# Minibinder variants against a putative restriction endonuclease domain

The binder covers a surface that runs from an arginine-rich helix, across strands with exposed hydrophobic side chains, to loops carrying glutamates. This surface belongs to a putative restriction endonuclease domain-containing protein from Nocardioidaceae. All structures here are predicted, and each verdict on binding is computed from them rather than measured.

Target sequence: MEPMTTPTLGPGHTRDDYYALPADGLRYELLEGEISVVPSPSFDHQRMSGELHFALRSVCPDGLVVVAAPFDVELELTSVVQPDLIVVGRHVPEQRGLKAPPLLAVEILSPSRRGRDQVRKKRLYERAGVPSYWILDPEVPSLTAWELRDGRYEVVALVSGDEEWMASAPFDVRIVPAELYA

Starting binder: MSKEERNLLKDIEDFKPVFRLVAERMIRRGKANNKEVYGAVMRFLEHPREFSDHEVMDLLKSTIRVLIQ

Computed backbone of the complex, before any changes:
Amino acid sequence: MEPMTTPTLGPGHTRDDYYALPADGLRYELLEGEISVVPSPSFDHQRMSGELHFALRSVCPDGLVVVAAPFDVELELTSVVQPDLIVVGRHVPEQRGLKAPPLLAVEILSPSRRGRDQVRKKRLYERAGVPSYWILDPEVPSLTAWELRDGRYEVVALVSGDEEWMASAPFDVRIVPAELYA
Amino acid sequence: MSKEERNLLKDIEDFKPVFRLVAERMIRRGKANNKEVYGAVMRFLEHPREFSDHEVMDLLKSTIRVLIQ
């Protein structure tokens, strides 16, 4: 019987290796060939995720859907991630492993996940052509948002507490970080 | 320096625009007198290679907390 452990491995893995990981109840990500276990999120992470999911879904246009983790997004041959939330076209052909970039990828921080490759993930989302990328921190609470312009991310929002942001991508939505942490 | 190390340094440097925006807001809101946090932002803008991924995210958290006080 092969070991069921999946430690953080060195570089050299592709998505074929990632998809061959055992169904052992752990969640994994592949970042530039490195497989690692995704730690369980905190309660506050899950509260913010749920509130943001509802806020997005409440105004989501008919042609789009909001999907929550776990769901694999293939950014490149050597990177497969599970963003906390994505916005995608309603008619995705794959039931597993989204192959086209989502319109929005959202990462929500938690203490066990704080700083885990978030700097690298921003570049990977940018390189994959994801038009909108948001990082939220329930501890502040805050939202930082980037939009892809001419192949590069530009920061378009840095909002926190009771500040209001009227996002225009992926669609018009009112975001107040403190309301997502209620 | 390995390819992975070069990529990480570039990724860290790509956060400079966020911290330029943060620095501008700290000045506008009269928060640049918080020498610990504002000093760290300026150190990042001058010497981003001194920061790890985790430290960048912690700095962002710290600066945003100062902005809303």

The 69-residue minibinder meets the target with helices 1 and 3. Each design is made from, and compared with, the best design so far, called the template.

## 1. I64W

I64W, in binder helix 3, is predicted to diminish binding. The isoleucine rests against target V140, S142 and L158, and the tryptophan keeps these partners while reaching V159 and S160. Elsewhere, binder R25 gains a salt bridge to target E163, but binder V18 and R65 lose their packing against target V155 and V140, respectively. The bulky indole may fit only by shifting the rest of the interface, so wider contact at one position need not help overall.

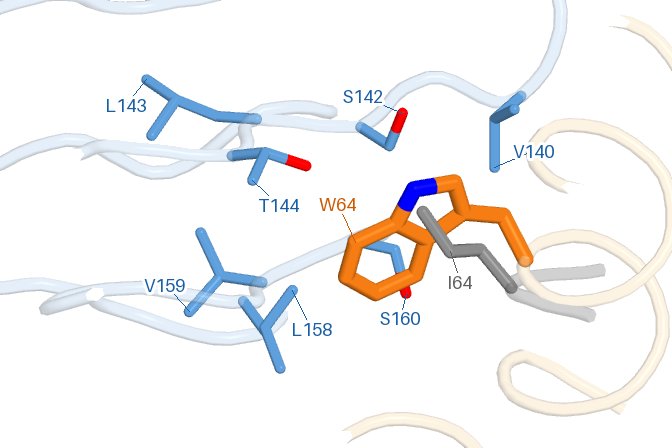
I64W, with the old side chain in gray, the new one in orange, and target residues including V140, S142 and L158 in blue. Each close-up shows one of several predicted models, with close polar atoms joined by dashes; a bond that most other predictions lack is treated as absent in the text.

## 2. V22F and K61S

Combining V22F in helix 1 with K61S in helix 3 gives a large predicted loss. In the template, V22 only grazes target L158, while K61 lies against target R114 and E139 and forms a salt bridge with the glutamate. The mutant cannot be placed on the target with confidence, so its contacts are unknown. Serine gives up the charge needed for that bridge, and phenylalanine may crowd the interface, but the two effects cannot be separated.

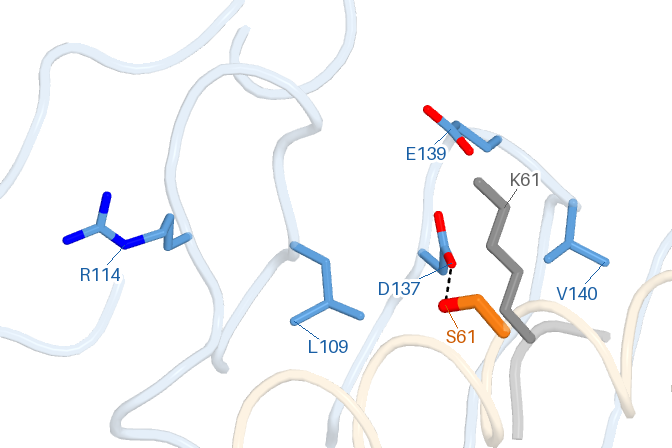
K61S, shown with target R114, D137, E139 and V140.

## 3. M57T

With M57T in helix 3, the design is expected to be a weaker binder. Methionine lies against target G115, Q118 and I135. Threonine stays by G115 and Q118 and adds a hydrogen bond to the G115 backbone, but no longer reaches I135. Binder F15, V18 and V56 also lose contact with target W146, V155 and V119, respectively. A long, flexible nonpolar side chain seems to be worth more here than the added hydrogen bond.

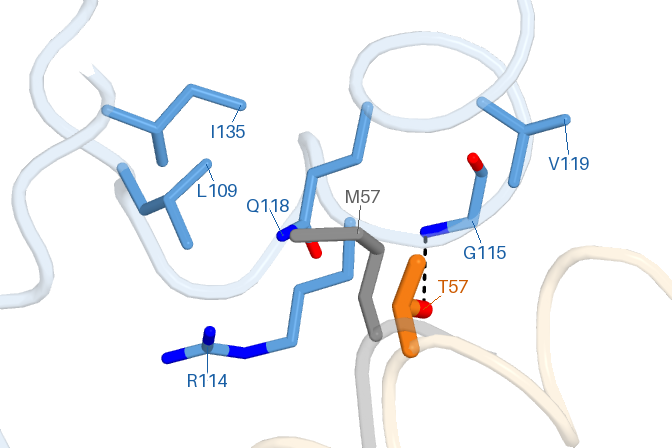
M57T among target G115, Q118, V119 and I135.

## 4. D14W

The helix 1 mutation D14W is computed to be strongly unfavorable. The aspartate sits near target E126, a like charge, so replacing it might look helpful. Yet the tryptophan variant has no reliable bound model, and the template's contacts do not explain the loss. One possibility is that there is no room for so large a ring among the charged residues at this site.

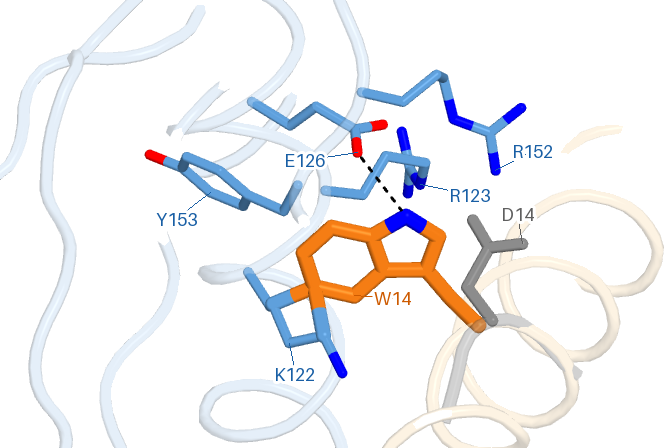
D14W beside target K122, R123, E126 and Y153.

## 5. D14W and K61Q

Pairing D14W with K61Q is predicted to destabilize the complex severely. In the template, D14 is near target E126, and K61 pairs with target E139 while lying close to the positive target R114. Glutamine would remove that repulsion along with the salt bridge, but the mutant's placement is too uncertain to show its contacts. Since D14W alone produces a large loss, this design says little about K61Q. The starting binder remains the template.

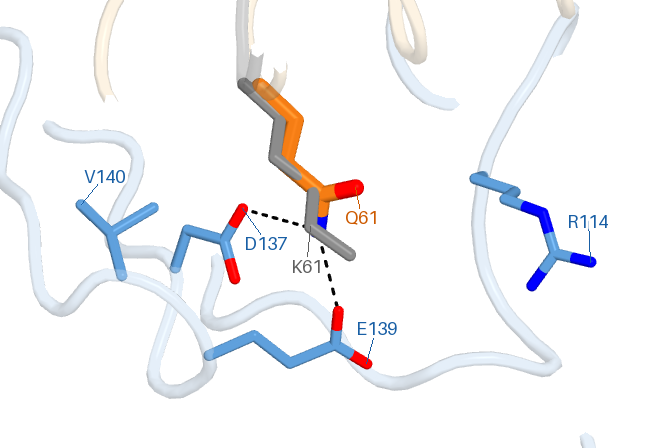
K61Q with target R114, D137, E139 and V140.

## 6. H54D

H54D, in helix 3, is predicted to boost binding. Histidine hydrogen-bonds to the backbone of target R114, whereas aspartate bonds to the backbone of neighboring G115. Binder V18 picks up target T144, while binder L21, V56 and R65 give up packing against target V155, V119 and V140, respectively. A carboxylate is a good acceptor for a backbone NH, and its charge plausibly suits a stretch containing target R114 and R116. This design becomes the template.

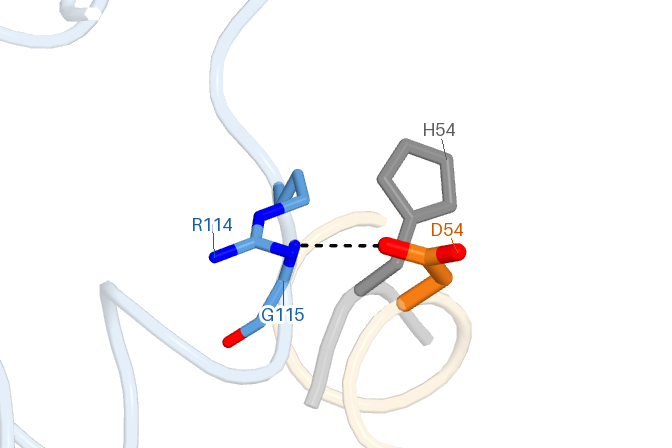
H54D next to target R114 and G115.

## 7. L21D and R29L

A large predicted loss follows when L21D and R29L are made together in helix 1. Binder L21 leans on target L158 in the template, but the aspartate only brushes target V155. Binder R29 forms a salt bridge with target E163, while the leucine finds no lasting partner. Placing a charge beside hydrophobic residues and removing an ion pair could each be costly, and this design does not show which matters more.

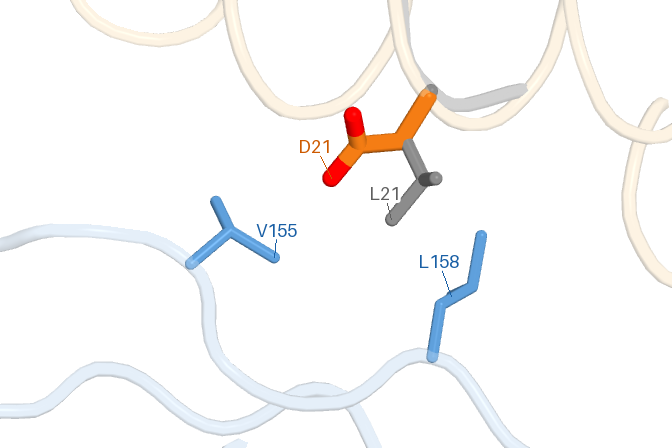
L21D near target V155 and L158.

## 8. V18A

V18A is predicted to diminish binding sharply. From the middle of helix 1, valine nestles against target T144, W146 and V155. Alanine makes only glancing contact with target V155 and L158, and binder I68 loses its contact with target V140. The branched side chain probably fills a space over the target's strands that a single methyl group leaves open.

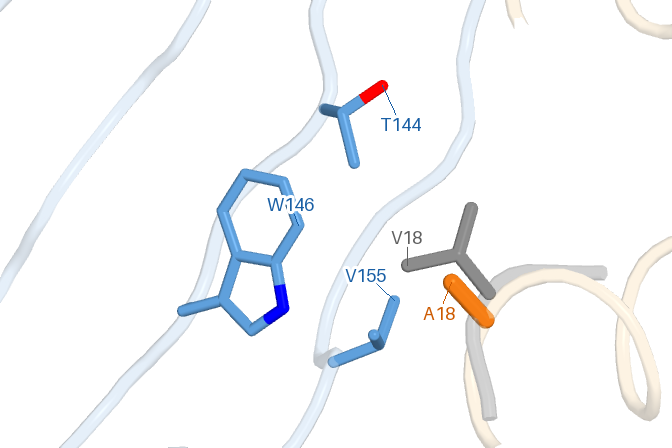
V18A with target T144, W146 and V155.

## 9. F15V

The design carrying F15V in helix 1 is expected to be a much weaker binder. Phenylalanine spans the target's helix and strands, touching V119, K122 and W146. No trustworthy bound arrangement emerges for the valine variant. Valine is also hydrophobic, but it is probably too short to cover this site as the aromatic ring does.

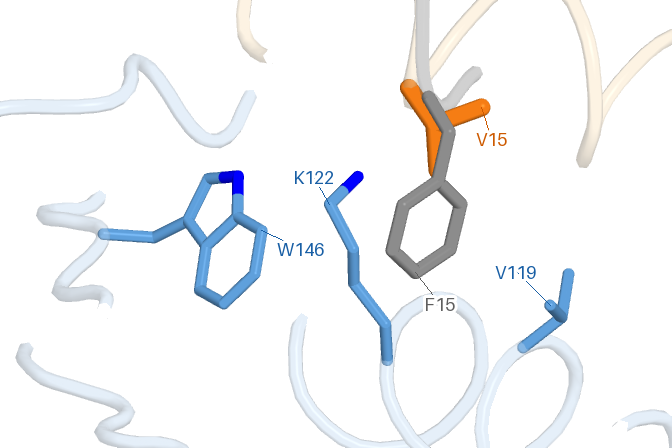
F15V alongside target V119, K122 and W146.

## 10. I64F

I64F, in helix 3, brings a large predicted gain. Phenylalanine retains the isoleucine's contacts with target V140, S142 and L158 and extends to S160. Binder L21 regains target V155, binder V18 leaves target T144, and binder D14 is no longer close to the like-charged target E126.

A flat phenyl ring appears to cover this patch better than isoleucine does. The loss with tryptophan in design 1 suggests a limit on size or shape, although that design lacks H54D. The template now carries H54D and I64F.

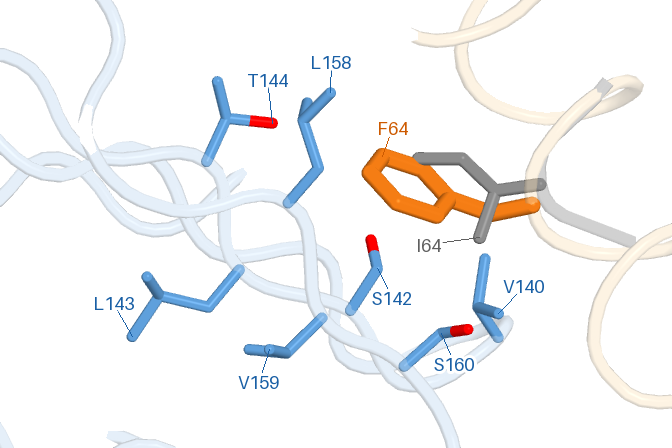
I64F among target V140, S142, L158 and S160.

## 11. R25K and D53A

Together, R25K in helix 1 and D53A in helix 3 are predicted to stabilize the complex. Lysine preserves the arginine's hydrogen bond to the backbone of target L158 and adds a salt bridge to target E163. Alanine sits against target G115, R116 and V119 as the aspartate does, without its hydrogen bond to the R116 backbone. Binder F64 also reaches target V159.

The gain could come from the change at position 25, or from alanine being easier to bury than a carboxylate and well suited to a helix. Neither mutation is tested alone, and both pass into the template.

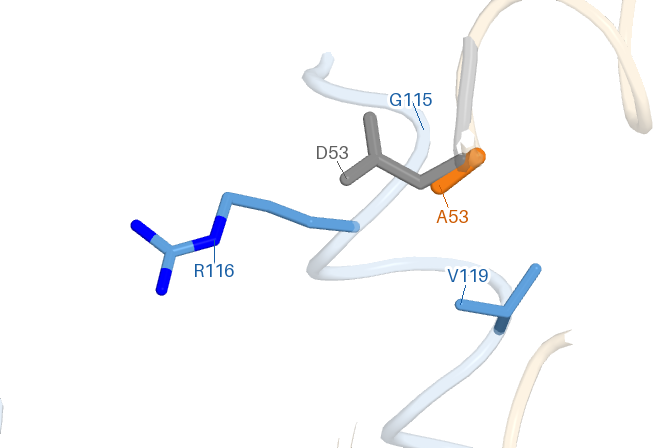
D53A beside target G115, R116 and V119.

## 12. K25I

K25I leaves predicted binding about the same. The lysine's hydrogen bond to the backbone of target L158 and its salt bridge to target E163 give way to isoleucine packing against L158. Nonpolar contact may offset the lost polar interactions, or those interactions may contribute little in the first place. The template keeps K25.

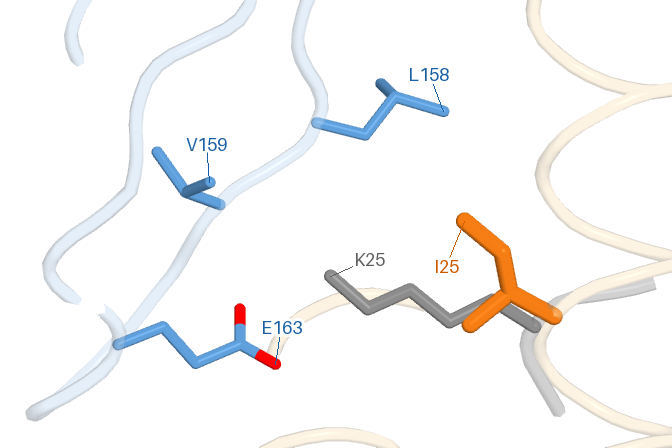
K25I with target L158, V159 and E163.

## 13. K25V

K25V is computed to be roughly neutral. Valine loses the lysine's polar contacts and only skims target L158, while binder V18 gains contact with target V155. Taken with K25I, this suggests that the lysine's salt bridge is dispensable. It also hints that D53A matters in design 11, though the removal of R25 could equally be responsible. The template is unchanged.

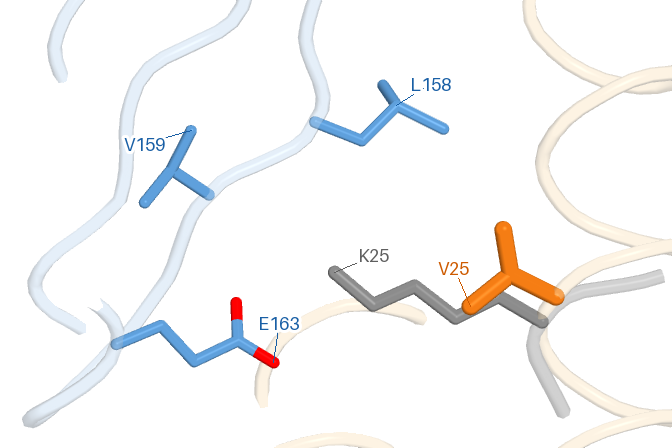
K25V near target L158, V159 and E163.

## 14. L21K

The helix 1 mutation L21K yields no clear predicted gain or loss. Leucine touches target V155 and L158, and lysine keeps only the V155 contact. Its long hydrocarbon stem can probably stand in for leucine while the charged tip stays in water. The short aspartate of design 7 cannot do this, although R29L clouds that comparison. L21 stays in the template.

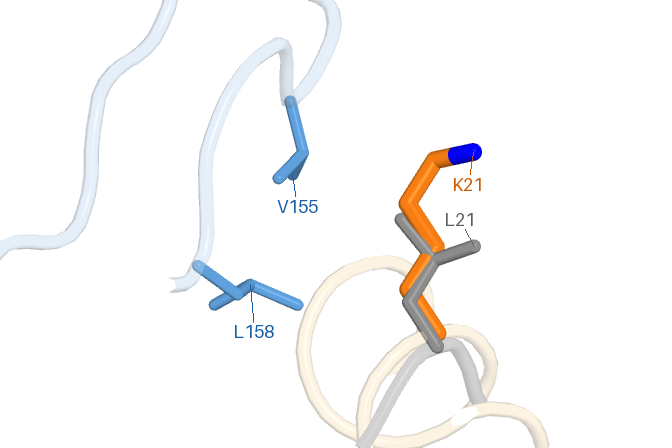
L21K alongside target V155 and L158.

## 15. F15Y

With F15Y, the design is expected to bind about as well as the template. Tyrosine lies against target V119, K122 and W146, just as phenylalanine does. Set beside the large loss with valine, this suggests that the aromatic ring does the work and the hydroxyl is simply tolerated. F15 is retained.

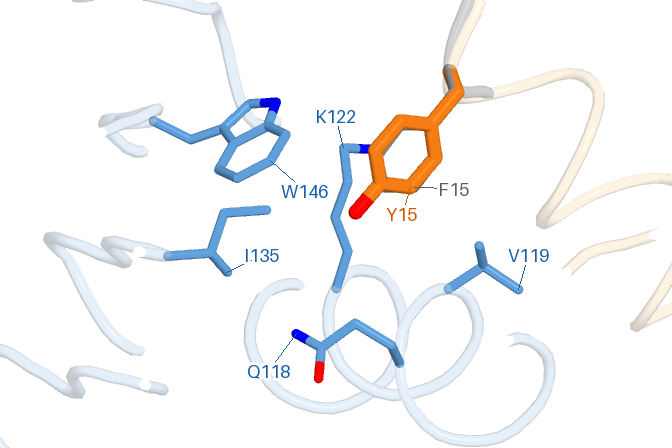
F15Y among target Q118, V119, K122 and W146.

## The final design

The best of the series is design 11, which carries R25K, D53A, H54D and I64F. It is expected to be a much stronger binder than the starting design, and its interface is modelled with confidence.

Final binder: MSKEERNLLKDIEDFKPVFRLVAEKMIRRGKANNKEVYGAVMRFLEHPREFSADEVMDLLKSTFRVLIQ

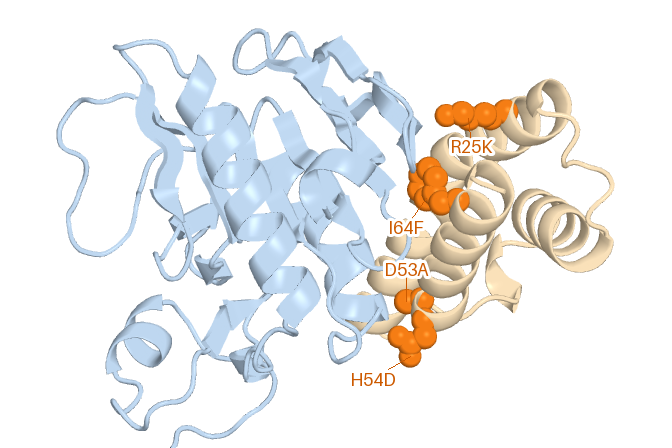
The whole final complex, with the target in pale blue, the binder in pale orange, and side chains that differ from the start as orange spheres.

## What this target wants from a binder

The predictions favor a hydrophobic center with side chains of the appropriate size. On binder helix 1, that means an aromatic ring at position 15 against target V119, K122 and W146, and valine rather than alanine at 18. On helix 3, it means a long nonpolar residue such as methionine at 57, and phenylalanine at 64 over target V140, S142 and L158.

Around this center, the favored model matches the target's charges. Binder D54 bonds to the backbone of target G115 in a basic stretch, and binder E4 and D11 pair with target R116 and R123. On the acidic side, binder K61 meets target D137 and E139, binder R65 meets target E139, and binder R29 meets target E163. Of these binder residues, only D54 is tested by a single mutation. Alanine at binder position 53 is favored in combination with R25K, while position 25 also accepts isoleucine or valine and position 21 accepts lysine.

The predictions argue against shrinking binder residues 15, 18 or 57, and against tryptophan at 14 or 64. They also disfavor V22F with K61S and L21D with R29L, though those losses belong to the pairs and cannot be assigned to either member.